# Antibody Recognition of the IS66 Accessory Protein TnpB

## The target and its site

The target is TnpB, the accessory protein of an IS66 family insertion sequence element from Alphaproteobacteria; the chain shown may be a single domain of it. The binder is an antibody Fv, with a heavy chain (HC) and a light chain (LC). Residues are numbered sequentially along each chain as shown, not by an antibody scheme.

Target sequence: MLMPSQGVRILVATRPVDFRKGHDGLASMVQSALAQDPFTGTVFVFRAKRADRMKILFWDGSGLVMTYKRLEKNSFIWPAIRDGVITLNSPQFEALFAGLDWRRVRSLEPRRPAAAE

Starting binder sequence: VH: QVQLQETGGGLVQPGASMKLSCKASGFTFTEYTLYWVRQRPGQGLEWVAWIDLEDGDTDYNDKVKGRATITRDTSSNTAYLQMSSLTSEDTAVYYCARMNYALDYWGQGTTVTVSS VL: DIVLTQTPLTLPVSPGQRATISCRASQSLLYLNINLLQWYQQKPGQPPKLLVYWASKLASGVPARFSGSGSGTDFTLTIHPVEPEDFATYFCQQDYSLSDTFGGGTKLEIK

The predicted pose of the binder on its target:
Amino acid sequence: MLMPSQGVRILVATRPVDFRKGHDGLASMVQSALAQDPFTGTVFVFRAKRADRMKILFWDGSGLVMTYKRLEKNSFIWPAIRDGVITLNSPQFEALFAGLDWRRVRSLEPRRPAAAE
Amino acid sequence: QVQLQETGGGLVQPGASMKLSCKASGFTFTEYTLYWVRQRPGQGLEWVAWIDLEDGDTDYNDKVKGRATITRDTSSNTAYLQMSSLTSEDTAVYYCARMNYALDYWGQGTTVTVSS
Amino acid sequence: DIVLTQTPLTLPVSPGQRATISCRASQSLLYLNINLLQWYQQKPGQPPKLLVYWASKLASGVPARFSGSGSGTDFTLTIHPVEPEDFATYFCQQDYSLSDTFGGGTKLEIK
Repeated sequence: MLMPSQGVRILVATRPVDFRKGHDGLASMVQSALAQDPFTGTVFVFRAKRADRMKILFWDGSGLVMTYKRLEKNSFIWPAIRDGVITLNSPQFEALFAGLDWRRVRSLEPRRPAAAE
Repeated sequence: QVQLQETGGGLVQPGASMKLSCKASGFTFTEYTLYWVRQRPGQGLEWVAWIDLEDGDTDYNDKVKGRATITRDTSSNTAYLQMSSLTSEDTAVYYCARMNYALDYWGQGTTVTVSS
Repeated sequence: DIVLTQTPLTLPVSPGQRATISCRASQSLLYLNINLLQWYQQKPGQPPKLLVYWASKLASGVPARFSGSGSGTDFTLTIHPVEPEDFATYFCQQDYSLSDTFGGGTKLEIK
């Protein structure tokens, strides 16, 4: 499974995507609907209409890679449905991917321990 | 090139079952959703079922729900449509088709005739 | 289910003229700035052939005399100029919902 490296953009499409589209269909949707280039190494995250399913699309330098995940018991906690994308940082994406509430992931500096404050 | 070939049509009795096959070649089978679409004599096109060939997710037209099952065998690049309790209203040409950005490739179809 | 209403049912035209076929959807087919409406051609004894997808994009190998337009609920397939091989039945189709539907068809006939 791909875990985004430092500096890679992670974009989540906010409207559900029809996973019945193939690789080329999803790539075209990224270009047309999201005004984004699928060939830059940016990691694109799509939800299905069934909220327990995720596809991840990225260009790895030699090919377009698509990775699929389905949760066994729960649904992913997706952003509110609207037009466009939102950007997640790596910890937020890890929470989303695990089916956890990414909205509660703090972006505070690690040097600020809660106990000392 | 992309090819889809349906088999399994023929003459069947009312109340019987059928199993249609769609053999695919020329593309990576699991990257797509596969459809069954039928056309009754002299009529238009009607979606029957689809299956996501990667994750096995399916859906069915309400007219066939409860008596239709769409499956796939990824080792043989073949999808199947099984229907039971056939009536004369199921008499049609049955096509399989590949969903990409649209239904971009279709088989030649196989004819099922449900005789009284 | 999303109902697609095609007009006319039968369209007589002469070769060289313009044919215009309409498809109206019972709800908007606009999804992520893409109109999920397709057009297919079908000749007798043959499977349907994709002509236009996402309202306006030509499928590979489709001649430029075919064009699609429209947005939301109202869509048009235009053939100009009509060639003898274009006499066929044309269907619109939506995959906006997981339950796909087709229009009833428009038969393009020689006038």

All structures and binding outcomes here are computed by a structure prediction model; none is measured.

The site combines three elements of the target. A loop from R15 to G22 runs into a helix that includes H23, S28, M29 and A33. Beside them lie strand residues R53, K55 and L64 to Y68, and a second loop, A48 to R50. The surface is rich in positive charge, from R15, R20, K21, K49, R53 and K55, with greasy patches at V17, M29, A33 and M66. For the starting binder, the first reference, the model does not settle on a placement, so its contacts cannot be listed.

## CDR-H2, CDR-L1 and CDR-L3

The first mutant combines HC W50Q in CDR-H2 with LC D95Q in CDR-L3. One mutation swaps a large aromatic ring for a smaller polar chain; the other removes a negative charge. With no settled placement for the reference, neither old residue has a known partner. The mutant is predicted to bind more weakly, and the reference stays. Its own placement is just as uncertain, so no contact explains the result, though losing an acid is a plausible handicap against so basic a surface.

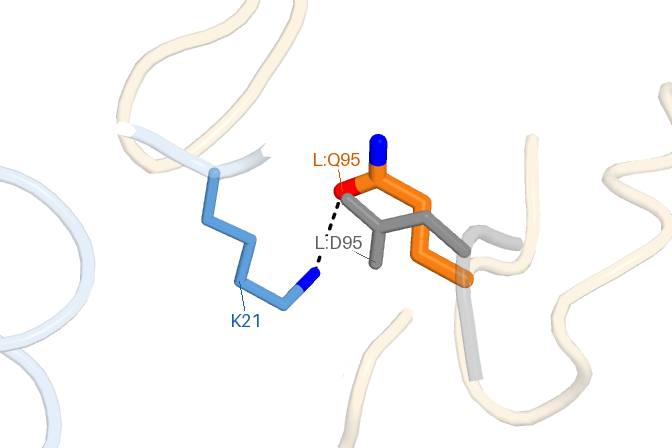
Close-up of LC D95Q, with the old binder laid onto the new pose, the old side chain in gray, the new one in orange and target residue K21 in blue. These views use one predicted model apiece and draw its polar contacts as dashes; the text follows the consensus of the predictions, so the two can differ.

The next mutant carries LC Y31L in CDR-L1 and LC D100R in CDR-L3. The first replaces an aromatic, polar-tipped side chain with an aliphatic one, and the second turns a negative charge positive. The old contacts are again unknown. Predicted affinity falls, and the reference is kept. The placement remains unsettled; charge repulsion between R100 and the basic target is a reasonable suspicion, but the two mutations cannot be separated.

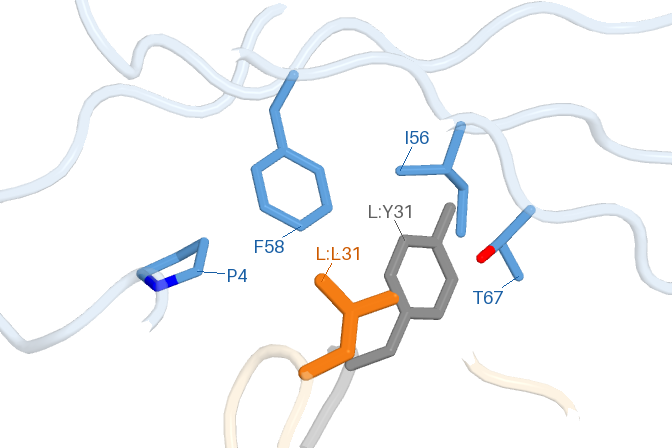
Close-up of LC Y31L, with the old binder laid onto the new pose and target residues P4, I56, F58 and T67 drawn.

## CDR-H1 and CDR-L1

HC E31Y and LC L32M come next, one in each chain's first CDR. The heavy-chain mutation trades an acid for an aromatic residue, while the light-chain one exchanges one hydrophobic side chain for another. Neither old residue has a reliable contact to report. The mutant is predicted to bind far more tightly and becomes the reference. The model now places the binder with confidence: HC Y31 lies against target H23 and M66, and LC M32 against R15 and A33. The new side chains probably supply hydrophobic contact at two separate points, though their shares cannot be told apart.

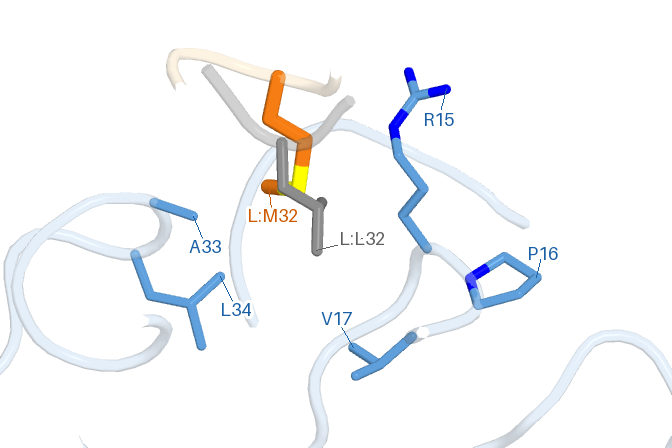
Close-up of LC L32M, with target residues R15, P16, V17, A33 and L34 drawn.

The following mutant pairs HC Y35D in CDR-H1 with LC K57S in CDR-L2. In the reference, HC Y35 hydrogen-bonds to target R20, while LC K57 makes only slight contact with S32. The modelled interface deteriorates, and the mutant is set aside. HC D35 does form a salt bridge with R20, and LC Y31 gains contacts with R15, P16 and V17, but LC S57 has no lasting partner. Meanwhile HC Y31 loses M66, HC Y32 loses H23, and HC N100 loses its backbone pairing with G22. The likely reading is that one new charge pair does not repay these losses.

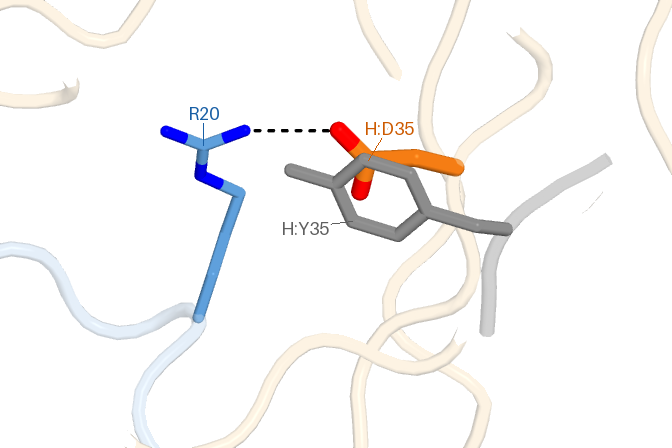
Close-up of HC Y35D, with target residue R20 drawn.

LC I34V is tested alone, removing one carbon from a CDR-L1 side chain that nestles against target M29, S32 and A33. The mutant is predicted to bind more weakly, so isoleucine stays. V34 keeps S32 and A33 but loses M29. Elsewhere, HC T33 gains a hydrogen bond to the backbone of R20, HC D52 a salt bridge with K55 and LC M32 a contact with L34, whereas HC N100 and Y101 lose their packing on G22 and G25. The shorter side chain probably fills the space beside M29 less well.

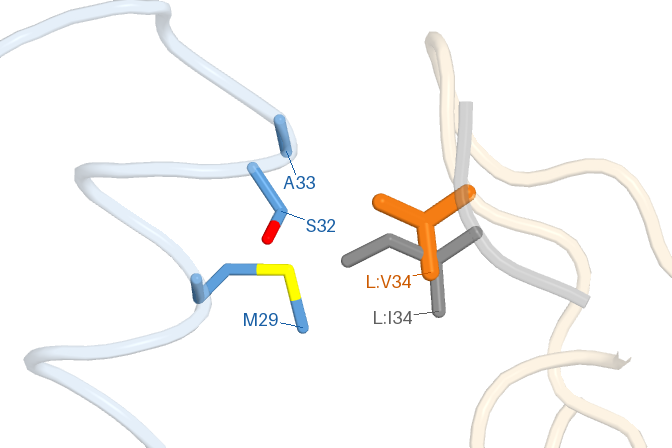
Close-up of LC I34V, with target residues M29, S32 and A33 drawn.

LC Y31F and LC L98S are then combined. Y31 hydrogen-bonds through its side chain to the backbone of target P16 and rests on M29; L98, in CDR-L3, touches R20 and bonds to it through its own backbone. Predicted affinity is essentially unchanged, and the reference is retained. F31 shifts its packing to R15 and V17, S98 is left with only a faint contact to R20, and HC Y31 gains a backbone pairing with H23. Phenylalanine's preserved aromatic ring may offset the lost hydroxyl, but a balance between the two mutations is equally possible.

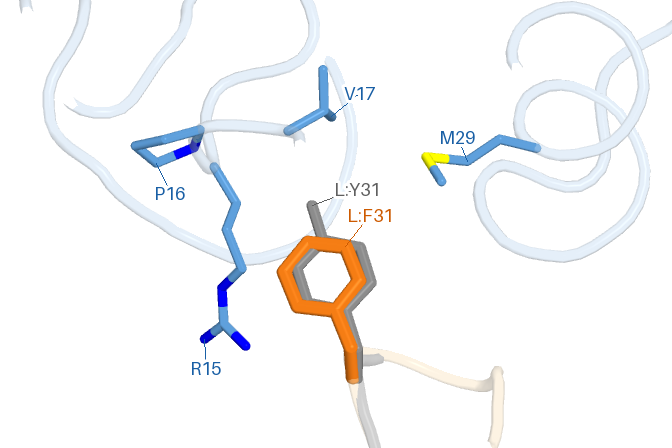
Close-up of LC Y31F, with target residues R15, P16, V17 and M29 drawn.

## CDR-H2 and CDR-L3 around R20

HC W50Q returns, now with LC L98F. Both old side chains pack on target R20, and L98 also bonds to it through its backbone. The mutant is predicted to bind more weakly and is not carried forward. HC Q50 has little contact left with R20; LC F98 still packs there but no longer makes the backbone bond. Glutamine probably covers the arginine less well than the broad tryptophan ring, although L98F may share the blame.

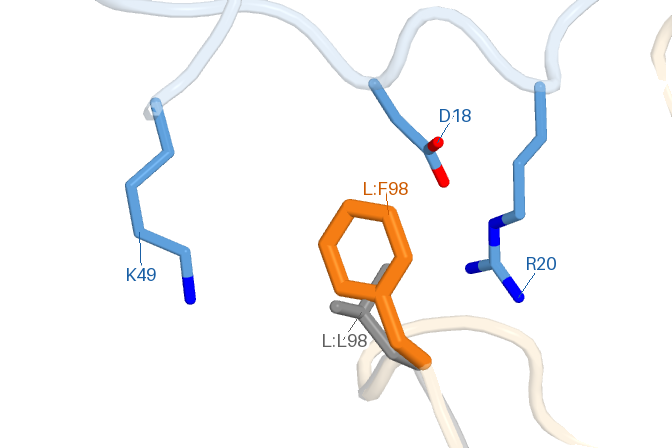
Close-up of LC L98F, with target residues D18, R20 and K49 drawn.

LC Y96G strips a whole aromatic side chain from CDR-L3. In the reference, Y96 has no lasting contact with the target. Even so, predicted affinity falls, and tyrosine is kept. G96 has no lasting contact either, so direct contacts do not account for the loss.

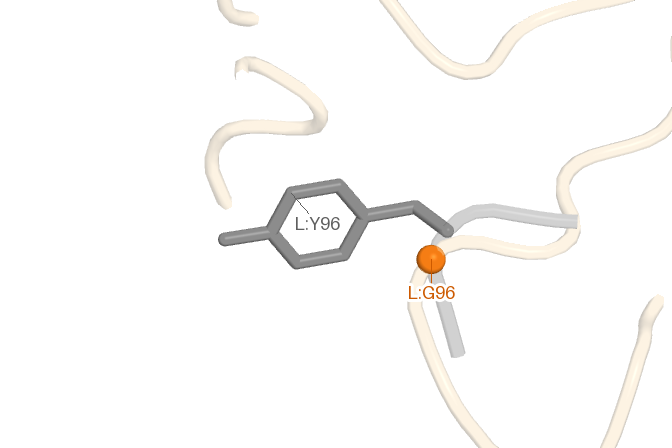
Close-up of LC Y96G, with no target residue close enough to be drawn.

## CDR-H3 and CDR-H1 against the loop and helix

HC Y101R places a positive charge in CDR-H3. Y101 packs on target D24 and G25 and bonds to K21 through its backbone. This single mutant is predicted to bind more weakly, and the reference holds. R101 keeps a backbone link to K21, still packs on D24, and adds packing and a hydrogen bond at S28. Its neighbor HC N100, however, loses both its backbone pairing and its packing with G22, which may cost more than the S28 contacts return.

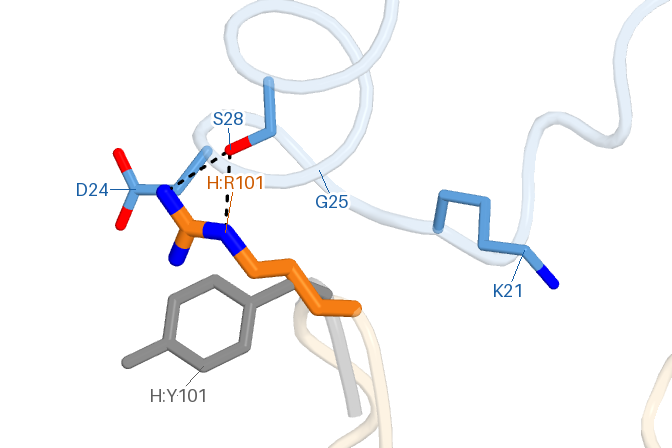
Close-up of HC Y101R, with target residues K21, D24, G25 and S28 drawn.

HC Y32F removes one hydroxyl from CDR-H1. Y32 packs on target G22 and H23, and its hydroxyl has no listed partner. The modelled interface improves, making F32 part of the reference. F32 packs on the same two residues, while HC Y31 and T33 gain side-chain hydrogen bonds to the backbones of M66 and R20, and HC N100 loses its packing on G22. A purely hydrophobic ring probably suits this spot better than one carrying an unpaired polar group.

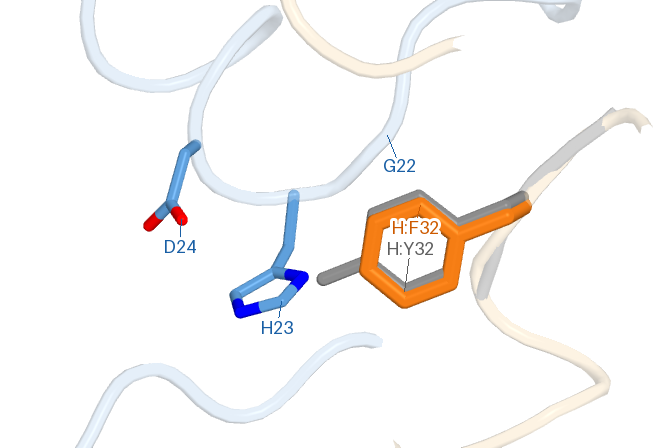
Close-up of HC Y32F, with target residues G22, H23 and D24 drawn.

The next mutant joins HC Y31F to LC D95E. HC Y31 packs on target H23 and M66 and hydrogen-bonds to the backbone of M66; LC D95 forms a salt bridge with K21 and a backbone bond to R20. The mutant is predicted to bind far more weakly, and both old residues stay. The model no longer finds a dependable placement, so there are no new contacts to compare. Phenylalanine cannot make the tyrosine's hydrogen bond, and glutamate keeps the charge on a longer chain; either change could matter.

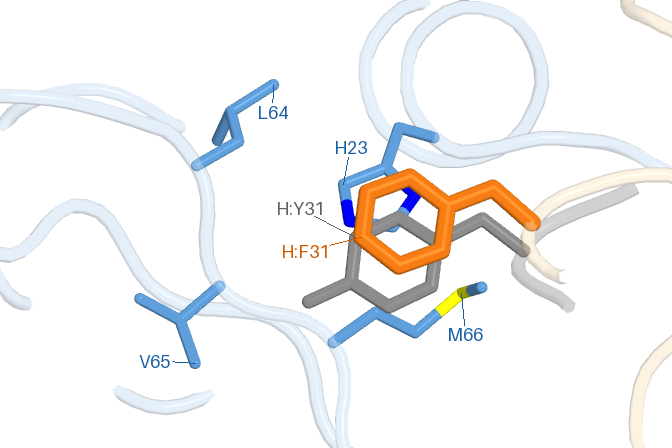
Close-up of HC Y31F, with target residues H23, L64, V65 and M66 drawn.

## CDR-H3 and the light-chain loops

HC N100D and LC S97Y alter the two third CDRs together. HC N100 pairs with target G22 through its backbone, while its side chain packs on D24 and hydrogen-bonds to it and to the backbones of D24 and G25. LC S97 offers only a backbone bond to R20. The mutant is predicted to bind more tightly and becomes the reference. D100 keeps the G22 pairing and reaches the backbones of G22, D24 and G25, despite sitting close to the like-charged D24. LC Y97 packs on V17, D18 and K49 and hydrogen-bonds to the backbones of V17 and K49. LC Y96 and S99 gain backbone bonds to R20 as L98 gives up its contacts there, and LC M32 now touches V17. The larger, aromatic Y97 probably helps by bridging the two target loops, but N100D is not tested apart from it.

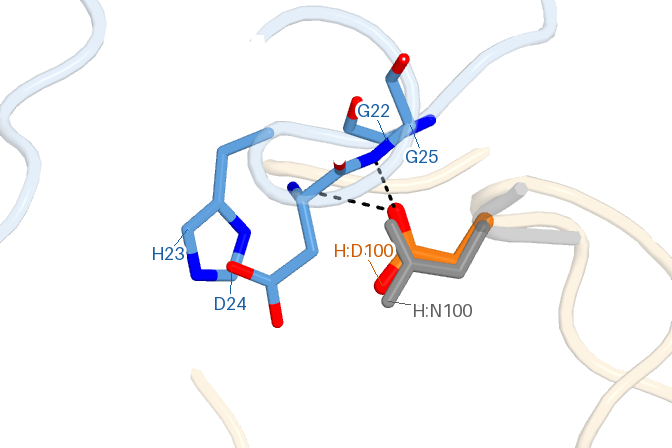
Close-up of HC N100D, with target residues G22, H23, D24 and G25 drawn.

HC Y101L and LC M32L follow, the latter restoring the starting residue. HC Y101 now contacts the target only through a backbone bond to K21, while LC M32 packs on R15, V17 and A33. Predicted affinity falls sharply, and neither mutation is kept. L101 retains the backbone bond and adds packing on G25, but L32 touches only R15. HC D100 gains a hydrogen bond to the backbone of H23, while HC Y31 loses its bond to the backbone of M66. The shorter reach of leucine at LC 32 is a likely contributor, though Y101L could also play a part.

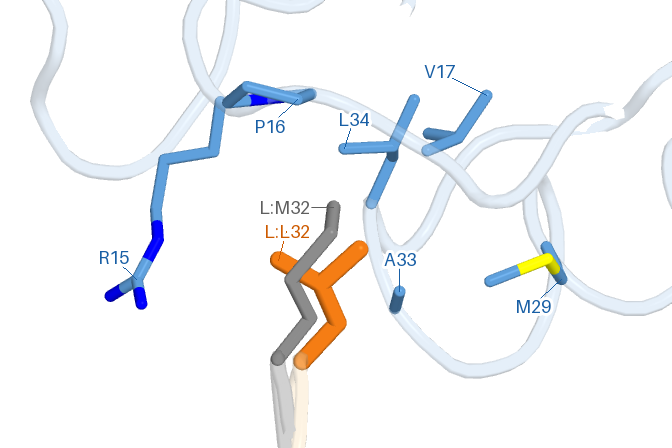
Close-up of LC M32L, with target residues R15, P16, V17, M29, A33 and L34 drawn.

## CDR-H2 and CDR-H3 beside the strands

HC E54M and HC Y101A form the next mutant. E54 packs on target Y68, and Y101 contributes its backbone bond to K21. The mutant is predicted to bind more tightly and replaces the reference. M54 covers both M66 and Y68, and A101 keeps the bond to K21. HC Y31 adds packing on V65 and HC D52 a salt bridge with K55, while HC D55 loses its polar contacts with R53 and Y68, and HC D100 its bond to the backbone of G22. Exchanging a charged side chain for a hydrophobic one probably suits the M66 and Y68 surface, but the effect of Y101A is not isolated.

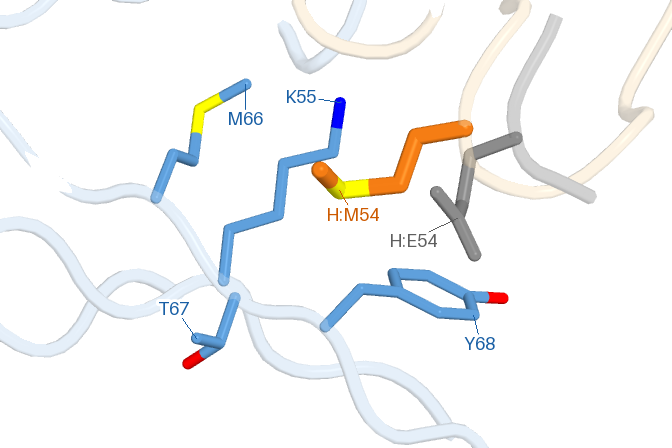
Close-up of HC E54M, with target residues K55, M66, T67 and Y68 drawn.

This last mutant is the best design overall, with predicted affinity far above that of the starting binder. It carries HC E31Y, Y32F, E54M, N100D and Y101A, with LC L32M and S97Y.

Final binder sequence: VH: QVQLQETGGGLVQPGASMKLSCKASGFTFTYFTLYWVRQRPGQGLEWVAWIDLMDGDTDYNDKVKGRATITRDTSSNTAYLQMSSLTSEDTAVYYCARMDAALDYWGQGTTVTVSS VL: DIVLTQTPLTLPVSPGQRATISCRASQSLLYMNINLLQWYQQKPGQPPKLLVYWASKLASGVPARFSGSGSGTDFTLTIHPVEPEDFATYFCQQDYYLSDTFGGGTKLEIK

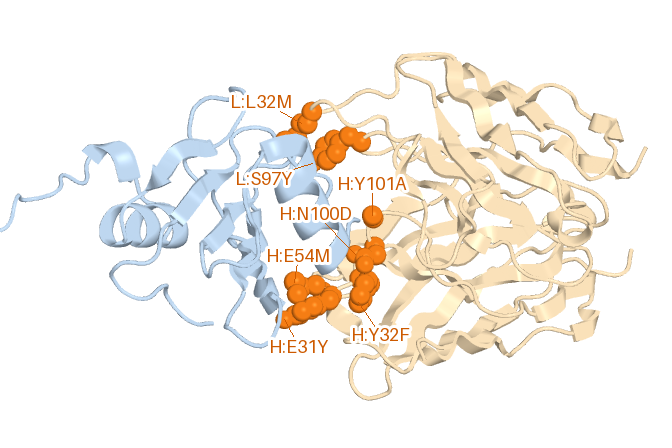
The whole final complex, with the target in pale blue, the binder in pale orange and the side chains that differ from the start as orange spheres.

## What this target wants from a binder

The predictions favor a binder that meets the basic loop and strands with acids and the greasy patches with well-fitted hydrophobic side chains. R20 is the hub. In the final model HC W50 and M99 pack on it, HC Y35 hydrogen-bonds to it, and LC D100 forms a salt bridge with it. Acids also pair with K21 (LC D95), K55 (HC D52) and R53 (HC D57). Both replacements of LC D95 and both trials of HC W50Q come with weaker predicted binding, always alongside another mutation, so these positions are best left alone, without certainty about each one's share.

CDR-H1 needs aromatic residues: tyrosine at HC 31, which can both pack and hydrogen-bond near M66, and phenylalanine at HC 32, the one favorable change tested alone. At HC 54, methionine appears to suit M66 and Y68 better than glutamate. In CDR-L1, the predictions favor methionine at LC 32 and isoleucine at LC 34, where even valine is too small. Tyrosine at LC 97 seems useful for reaching V17 and K49.

At HC 101 the backbone bond to K21 persists through every side chain tried. Arginine is unfavorable there, leucine appears in a much weaker mutant and alanine in a stronger one, so a small side chain looks sufficient. What to avoid is a new positive charge facing this basic surface, a trimmed hydrophobic contact, or a new salt bridge bought by disturbing its neighbors. LC Y96 is a reminder that a residue without a visible contact can still matter to the prediction.